Designing a minibinder against L-threonylcarbamoyladenylate synthase

The surface that the binder covered, on L-threonylcarbamoyladenylate synthase from Streptosporangiales, was built around an acidic helix and the tryptophan-proline loop that followed it. Nonpolar side chains lay to one side and an arginine to the other. Every structure and outcome here was a computer prediction, and no binding was measured.

The target sequence was: MSRSYDCADDAKRKDGVADAASCVRRGELVVLPTDTVYGIGTDAFSPSAVASLLNAKGRGRDMPPPVLVGSVRAAQALIDDLGAHGQDLIEEFWPGPLTIVCTATPSLSWDLGDTKGTVAVRMPMDPVALELLKEVGPMAVSSANISGQPAATTAAEAAEQLGDSVAVYLDGGPGSSDATPSTIVDLTYAVPRVLRSGAIPVERLRAVCGTVIGEVKPKPAVAESEQATEEESATADGGDTTAADRAEEPHGGAESERTGKPDGPTSSGNPVE

The starting binder, 77 residues long, was: SETLREQAEAALDDPDKLLLLKQEMRQHLRNFPENSPEVREFRARIRQFRADRFNGELDRDAFRRFVEEFRRAYGVN

This is the structural model for those sequences.
């Protein structure tokens, strides 16, 4: 049923990537290595495949997966507005463990879940992942674990949790030993906001962008994405435009949440904390 | 297995391969402080080459020399 490929062997990697690409084109689920944790993924442009991905993880539509891309050009096709700092962040950190959340291109025909018009995008620094992504295009990819369980750092750990729900496992060897996820930055506001602290420390982001608001936790207006320590729960759902009341949220431990001194005849704002 | 020289040739014609090369080179600078002259100069040079490429003005020999100077300075194959 499920097939596994040892991608340390170049011939097996080539066969594995070709098989995984066929599966993705059919809307099936595959497991792939990344530069953070192992991912489970499928075609980002197939709503039924994305629903199967969420179901395999035990997630609802309130936790839309991020999208991985094999090139900056593919990312640019998904993103309507990079904001003032997106180009500079991409130049510094991609390929690598940075996920950016941006306004999505309005004409895209897809359904990642309750994204509220945003998309979380990353170009991973993993040769197996990049080869597959260049073959099939953008993929919706979550961490390769059942929600609430530890992220997989090997293909075997992923298979223990996901079993036959996955058609192909690409084994790229052990990933990050501490399972550190990508850093997620919300670029839908004038000042970038860290939604998740991960492999890239905030001071590196500030070296590129200047002011960056540190990790902002949502207020009790319950976004279940807050529970996701997994890389793929990284949409701007936490930056919901209609419930932008999150601006009043506390910041965990860091007292720098008082950075809201924009001008602001309105706008923005908001509410979110 | 692929050397930085080989990656540089691929990067001349492919902007995504330029990003891959830049990340590989940046890794060799990981122990320098973020505001060090070495990191600042590297970022400035890469930014200039990317801008020149977008404008159709990339000096390919200057790019090759930059990669060779980097290889020599940091003992990279």
């Amino acid at each position: 049923m499920s097939r596994s490929y040892d991608c340390a062997d170049d011939a097996k990697r080539k066969d594995g990537v070709a098989d995984a690409a066929s599966c993705v084109r059919r809307g099936e689920l595959v497991v792939l290595p990344t530069d953070t944790v192992y991912g489970i993924g499928t075609d980002a442009f197939s709503p039924s495949a994305v629903a199967s991905l969420l179901n395999a993880k035990g997630r609802g539509r309130d936790m839309p997966p991020p999208v991985l891309v094999g090139s900056v050009r593919a990312a640019q096709a998904l993103i309507d507005d990079l904001g003032a700092h997106g180009q500079d962040l991409i130049e510094e950190f991609w390929p690598g463990p940075l996920t950016i959340v941006c306004t999505a291109t309005p004409s895209l025909s897809w359904d990642l879940g309750d994204t509220k018009g945003t998309v979380a995008v990353r170009m991973p620094m993993d040769p197996v992942a990049l080869e597959l992504l260049k073959e099939v295009g953008p993929m919706a990819v979550s961490s390769a674990n059942i929600s609430g369980q530890p992220a997989a750092t090997t293909a075997a750990e992923a298979a223990e949790q996901l079993g036959d729900s996955v058609a192909v496992y690409l084994d790229g060897g052990p990933g990050s030993s501490d399972a550190t996820p990508s850093t997620i930055v919300d670029l839908t506001y004038a000042v970038p906001r860290v939604l998740r602290s991960g492999a890239i420390p905030v001071e590196r982001l500030r070296a590129v962008c200047g002011t960056v608001i540190g990790e902002v936790k949502p207020k009790p207006a319950v976004a279940e994405s807050e529970q996701a320590t997994e890389e793929e729960s990284a949409t701007a759902d936490g930056g919901d435009t209609t419930a932008a009341d999150r601006a009043e949220e506390p910041h965990g431990g860091a007292e720098s949440e008082r950075t809201g001194k924009p001008d602001g005849p309105t706008s923005s704002g908001n509410p979110v904390e | 297995s692929e050397t930085l020289r080989e990656q540089a040739e691929a990067a001349l014609d492919d902007p995504d391969k330029l990003l891959l090369l830049k990340q590989e080179m940046r890794q060799h600078l990981r122990n320098f402080p973020e505001n060090s002259p070495e990191v600042r100069e590297f970022r400035a040079r890469i930014r200039q080459f990317r801008a020149d490429r977008f404008n159709g003005e990339l000096d390919r020999d200057a790019f090759r020399r930059f990669v060779e100077e980097f290889r020599r300075a940091y003992g990279v194959n």

The binder presented its second helix to this surface, along with arginines in and just after its third. Each mutant was made from the best design so far and compared with it. All swaps were in the binder.

The first mutant, D16G with L19A, ranked lower. In the binder's second helix, D16 had rested against the target's S71 and L19 against its V72. The mutant could not be placed on the target with confidence, so its contacts were unknown. Both swaps removed side-chain bulk, and glycine also tends to loosen a helix, so either could have been responsible.

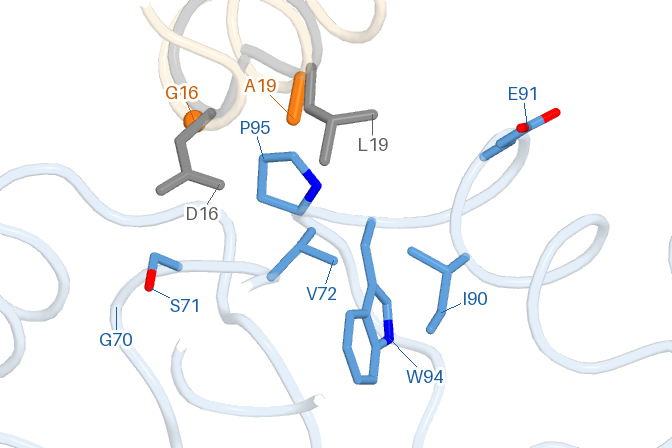
D16G and L19A overlaid on the earlier pose near the target's S71 and V72, with old side chains gray, new ones orange and target residues blue. The close-ups each come from a single predicted structure, whose polar contacts are dashed; a bond that most other predictions lack is treated as absent in the text.

Q23N with E34P was predicted to be damaging. The binder's Q23 had hydrogen-bonded to the target backbone at F93 and P95 while lying against W94, P95 and M125. Its loop residue E34 had formed a salt bridge with the target's R204. No reliable pose emerged, but asparagine may have been too short for the first role, and proline had no charge for the second.

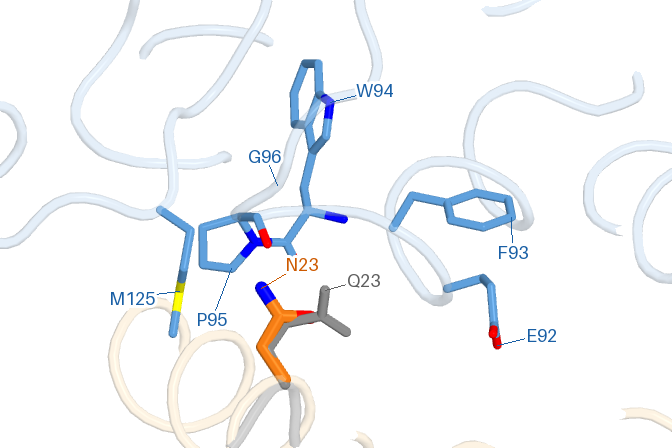
Q23N overlaid on the earlier pose, beside the target's F93, W94, P95 and M125.

L20A, on its own, was expected to reduce affinity. This leucine in the second helix had lain against the target's P95, and with alanine there the binder's placement became uncertain. A methyl group probably covered too little of the proline ring.

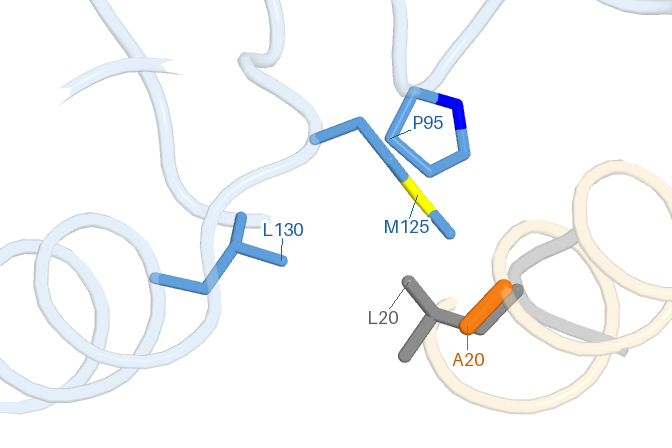
L20A overlaid on the earlier pose, facing the target's P95, M125 and L130.

The single swap L19F ranked lower. Leucine had met the target's V72, and phenylalanine yielded no dependable complex. The swap kept the position nonpolar, which suggested that shape mattered here and that a broad, rigid ring fitted less well.

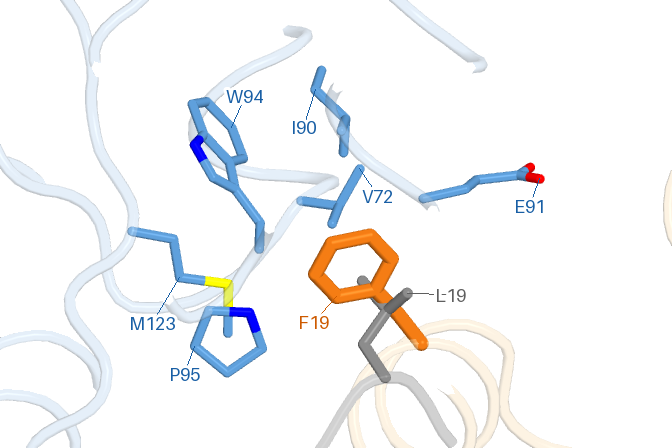
L19F among the target's V72, I90, W94 and P95.

Combining L19F with R50F and F54M was also predicted to be damaging. The binder's R50, in the loop after the third helix, had made a salt bridge with the target's E91, which phenylalanine could not do. F54 had made no lasting contact. The pose was unresolved, and since L19F had already ranked lower alone, little could be said about the other swaps.

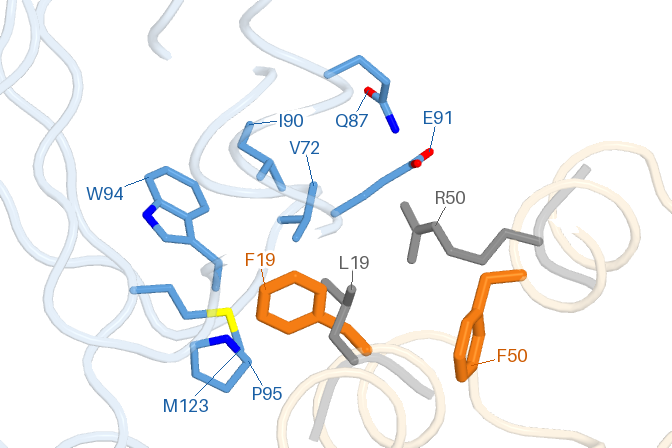
L19F and R50F overlaid on the earlier pose, near the target's V72, Q87 and E91.

A mutant carrying K22M and R26G ranked below the starting design. From the second helix, K22 had donated hydrogen bonds to the target backbone at E91, E92 and W94, and R26 had paired with E92. The new pose was too uncertain to read. Exposed carbonyls and carboxylates at the end of a helix suit positive side chains, so removing these charges was a plausible cause.

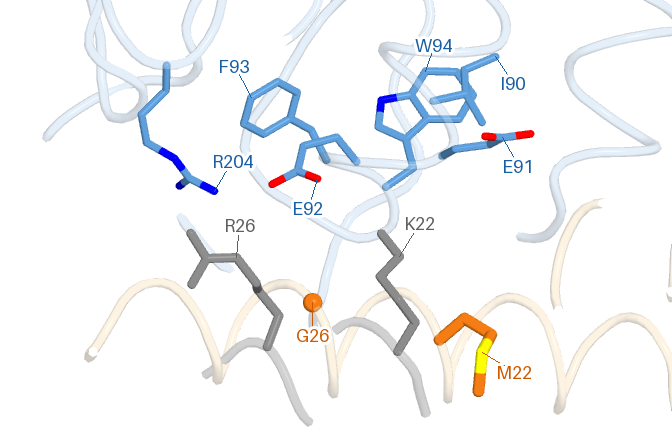
K22M and R26G overlaid on the earlier pose, by the target's E91, E92 and W94.

E34Q together with R50K was expected to reduce affinity. These binder loop residues had formed salt bridges with the target's R204 and E91, respectively, and the mutant found no settled position. Glutamine gave up the negative charge, while lysine stayed positive but lacked arginine's broad hydrogen-bonding group. Either difference might have counted.

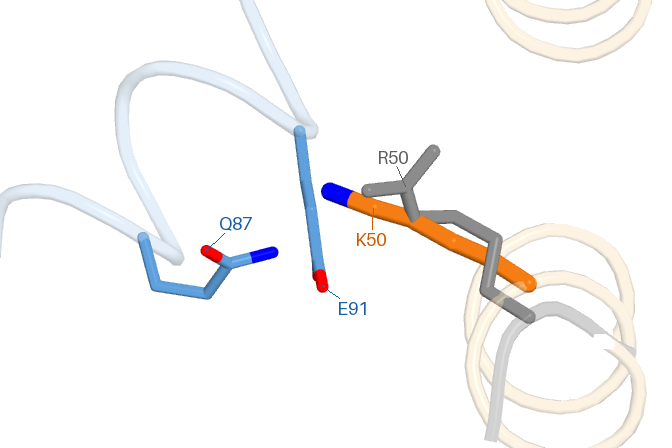
R50K overlaid on the earlier pose, next to the target's Q87 and E91.

Reversing a charge with D16R was predicted to be damaging. Aspartate had sat against the target's S71, whereas the arginine mutant had no trustworthy pose. The old contact did not explain much, although the target's nearby R73 may have made a long, positive side chain unwelcome.

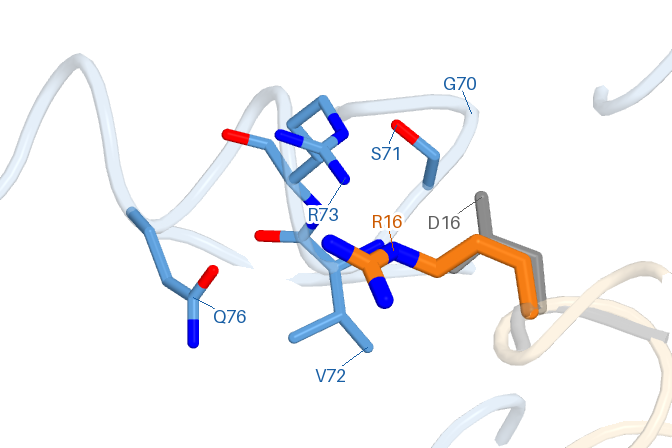
D16R overlaid on the earlier pose, near the target's S71, V72 and R73.

The pair K22I and R50Y ranked lower. Isoleucine could not supply lysine's hydrogen bonds to the target backbone, nor tyrosine the salt bridge to the target's E91. With no firm pose to inspect, the likeliest inference was again that this acidic patch preferred positive partners.

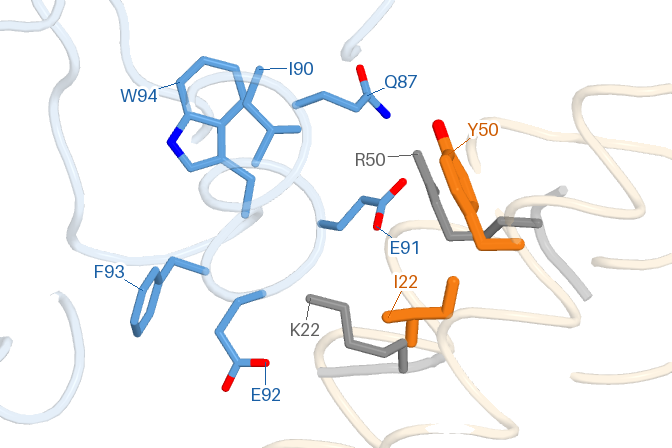
K22I and R50Y overlaid on the earlier pose, around the target's Q87, E91 and W94.

D16Q, Q23H and R47H were together expected to reduce affinity. Besides altering the residues that met the target's S71 and its loop at P95, this mutant replaced a third-helix arginine that had bridged the target's D88 and E91. Histidine is shorter and mostly uncharged, so it was probably a poor substitute. The placement was doubtful, however, and no one swap could be blamed.

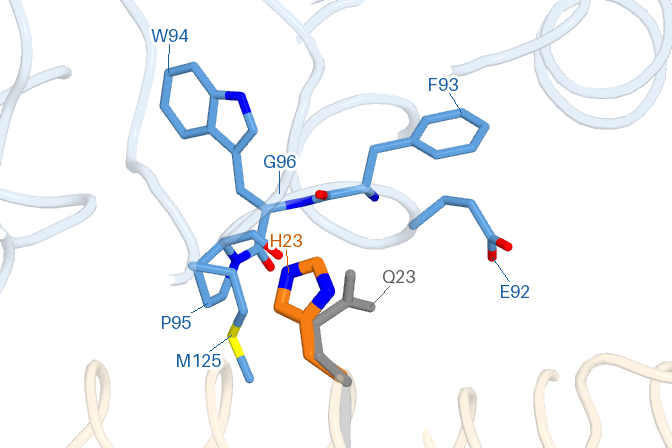
Q23H overlaid on the earlier pose, against the target's F93, W94, P95 and M125.

The combination of E34Q, R43N and R50Q ranked lower. The original residues had formed salt bridges with the target's R204, E92 and E91, respectively, and all became neutral amides. No convincing complex was obtained. Losing those pairings may have outweighed any relief of the repulsion between the binder's R43 and the target's R204, or between E34 and the target's E92.

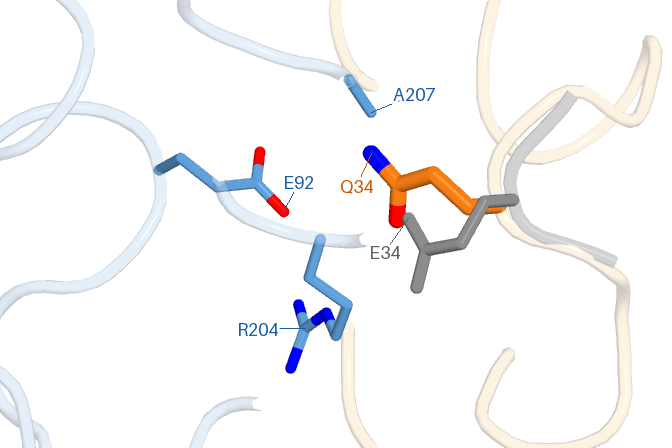
E34Q overlaid on the earlier pose, near the target's E92, R204 and A207.

Q23E, made alone, was predicted to be damaging. Glutamate has nearly the shape of glutamine, but cannot donate hydrogen bonds to backbone carbonyls such as those of the target's F93 and P95. The pose was again indeterminate. The result suggested that this snug site beside an acidic helix needed a neutral amide as well as the right length.

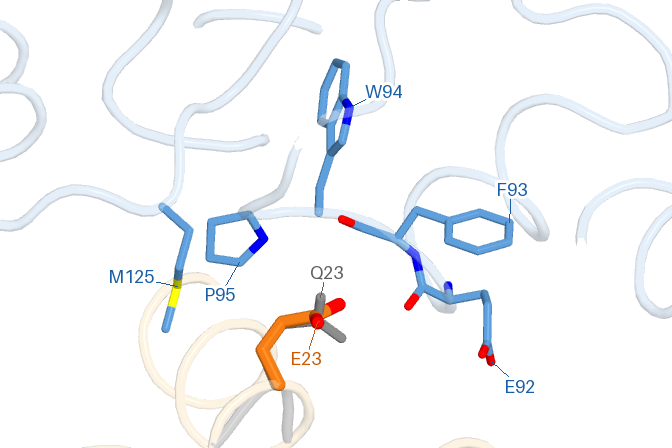
Q23E overlaid on the earlier pose, beside the target's E92, F93, W94 and P95.

L20Y with A51S ranked far higher and became the best design so far. Where leucine had reached only the target's P95, tyrosine also lay against M125 and L130. Binder position 51, in a loop, made no consistent contact as either alanine or serine. Elsewhere, the binder's E24 met the target's M125, E34 met A207, and R43 no longer sat close to R204. Wider coverage of the nonpolar patch was an attractive explanation and agreed with the L20A result, although the tyrosine was never tested alone.

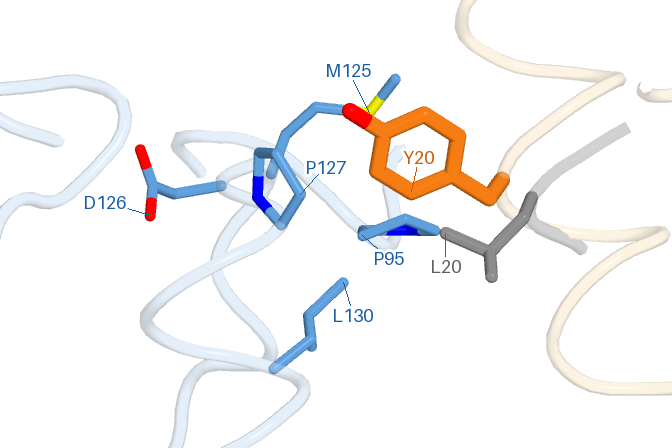
L20Y facing the target's P95, M125, P127 and L130.

Adding E24V was predicted to be advantageous, and it was carried forward. In the second helix, glutamate had pressed against the target's M125, while valine only grazed it. The binder's E34 also lost its contact with A207, and R43 returned to the vicinity of R204. These contacts did not account for the gain, though removing a charge from the edge of a nonpolar patch may have helped.

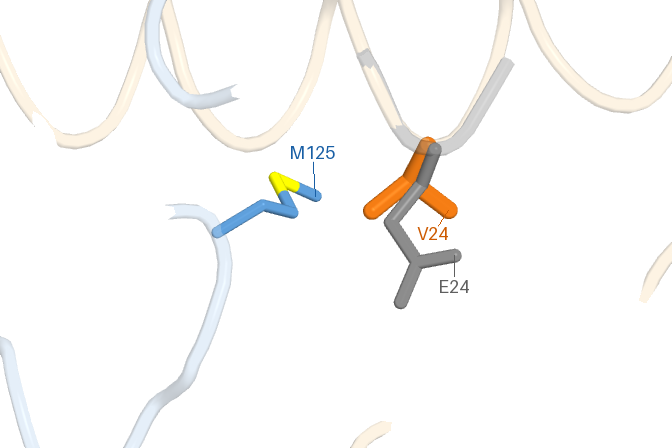
E24V next to the target's M125.

L21A, F32L and L58E were together expected to enhance affinity greatly, and all were kept. These positions, in the second helix, the following loop and the fourth helix, had no stable contact with the target before or after. Other binder residues rearranged, however. L19 came to rest on the target's E91, and K22 traded its backbone hydrogen bonds at E91 and E92 for a salt bridge with E91. R26 gained a hydrogen bond to the E91 backbone and was no longer close to R204. The swaps may have acted indirectly, by adjusting how the binder's helices sat, but their contributions could not be separated.

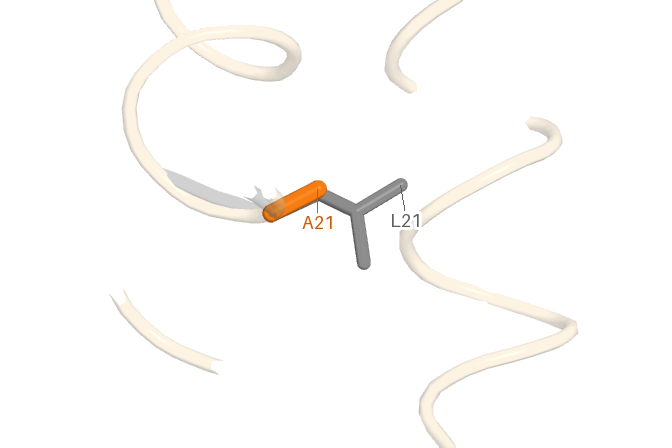
L21A in the binder, with no target residue close enough to be drawn.

Q23N with S51A ranked far lower. In the best design so far, Q23 nestled against the target's F93, W94, P95 and M125, and S51 had by then acquired hydrogen bonds to E91. Neither replacement held a contact. The binder shifted on the target, and its D16 lost a salt bridge with the target's K134. A shorter side chain at 23 and a missing hydroxyl at 51 were both plausible causes.

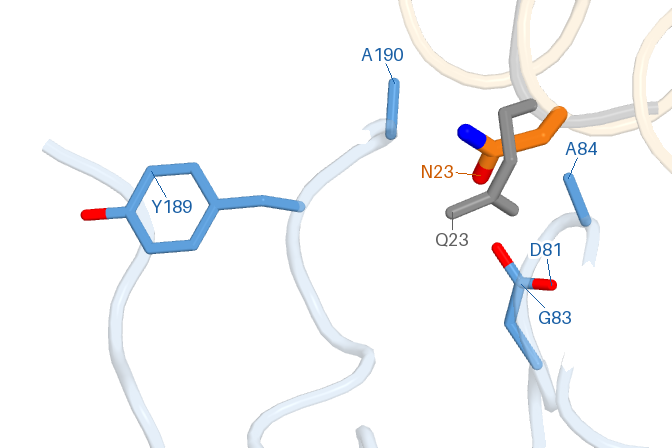
Q23N with the old binder overlaid on the new pose, near the target's D81, G83, A84, Y189 and A190.

Q23M with F49M was predicted to be severely damaging. Q23 had been closely fitted against the target's loop at W94 and P95, whereas the binder's loop residue F49 had only brushed E91. The mutant had no credible pose. Methionine offered length without the amide, in keeping with a preference for glutamine, but losing F49 could also have disturbed the binder's own fold.

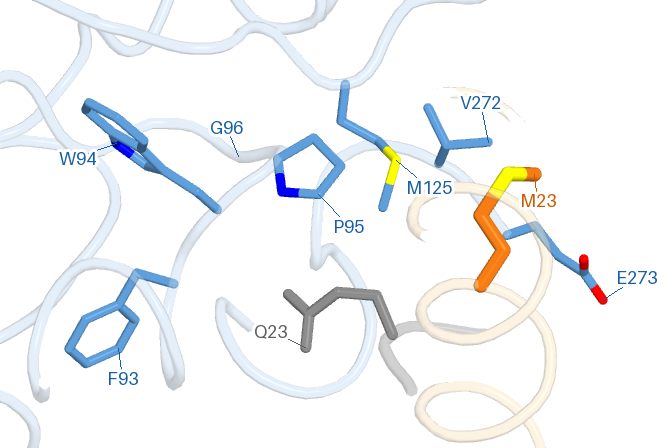
Q23M with the target's F93, W94, P95 and M125.

The best design overall carried L20Y, L21A, E24V, F32L, A51S and L58E. It ranked far higher than the start, and its interface was predicted with confidence.

Its sequence was: SETLREQAEAALDDPDKLLYAKQVMRQHLRNLPENSPEVREFRARIRQFRSDRFNGEEDRDAFRRFVEEFRRAYGVN

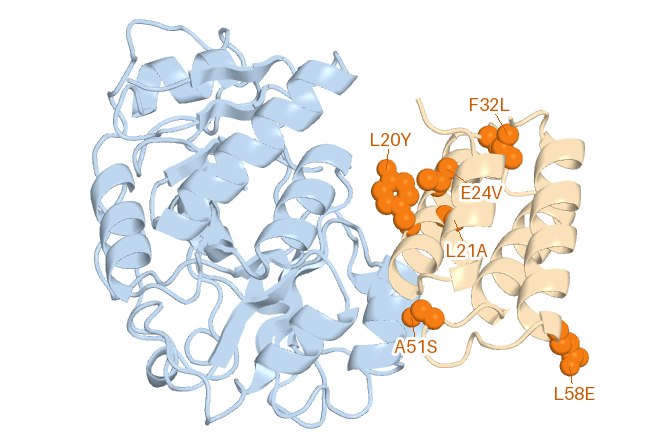
The whole final complex, with the target pale blue, the binder pale orange and the side chains that differ from the start as orange spheres.

For this target, the predictions favored a binder whose second helix carried a large aromatic residue at 20, covering the target's P95, M125 and L130, and glutamine at 23, against F93, W94 and P95. They preferred aspartate at 16, near the target's S71 and K134, leucine at 19, and valine over glutamate at 24. Facing the target's acidic D88, E91 and E92, they favored positive side chains at binder positions 22, 26, 47 and 50, with a serine at 51 to hydrogen-bond to E91, although these positions were changed only in combination.

The predictions argued against shrinking position 20 to alanine, putting phenylalanine at 19 or arginine at 16, and stripping positive charge from opposite the acidic helix. They argued most consistently against replacing Q23, since every mutant that did so ranked lower.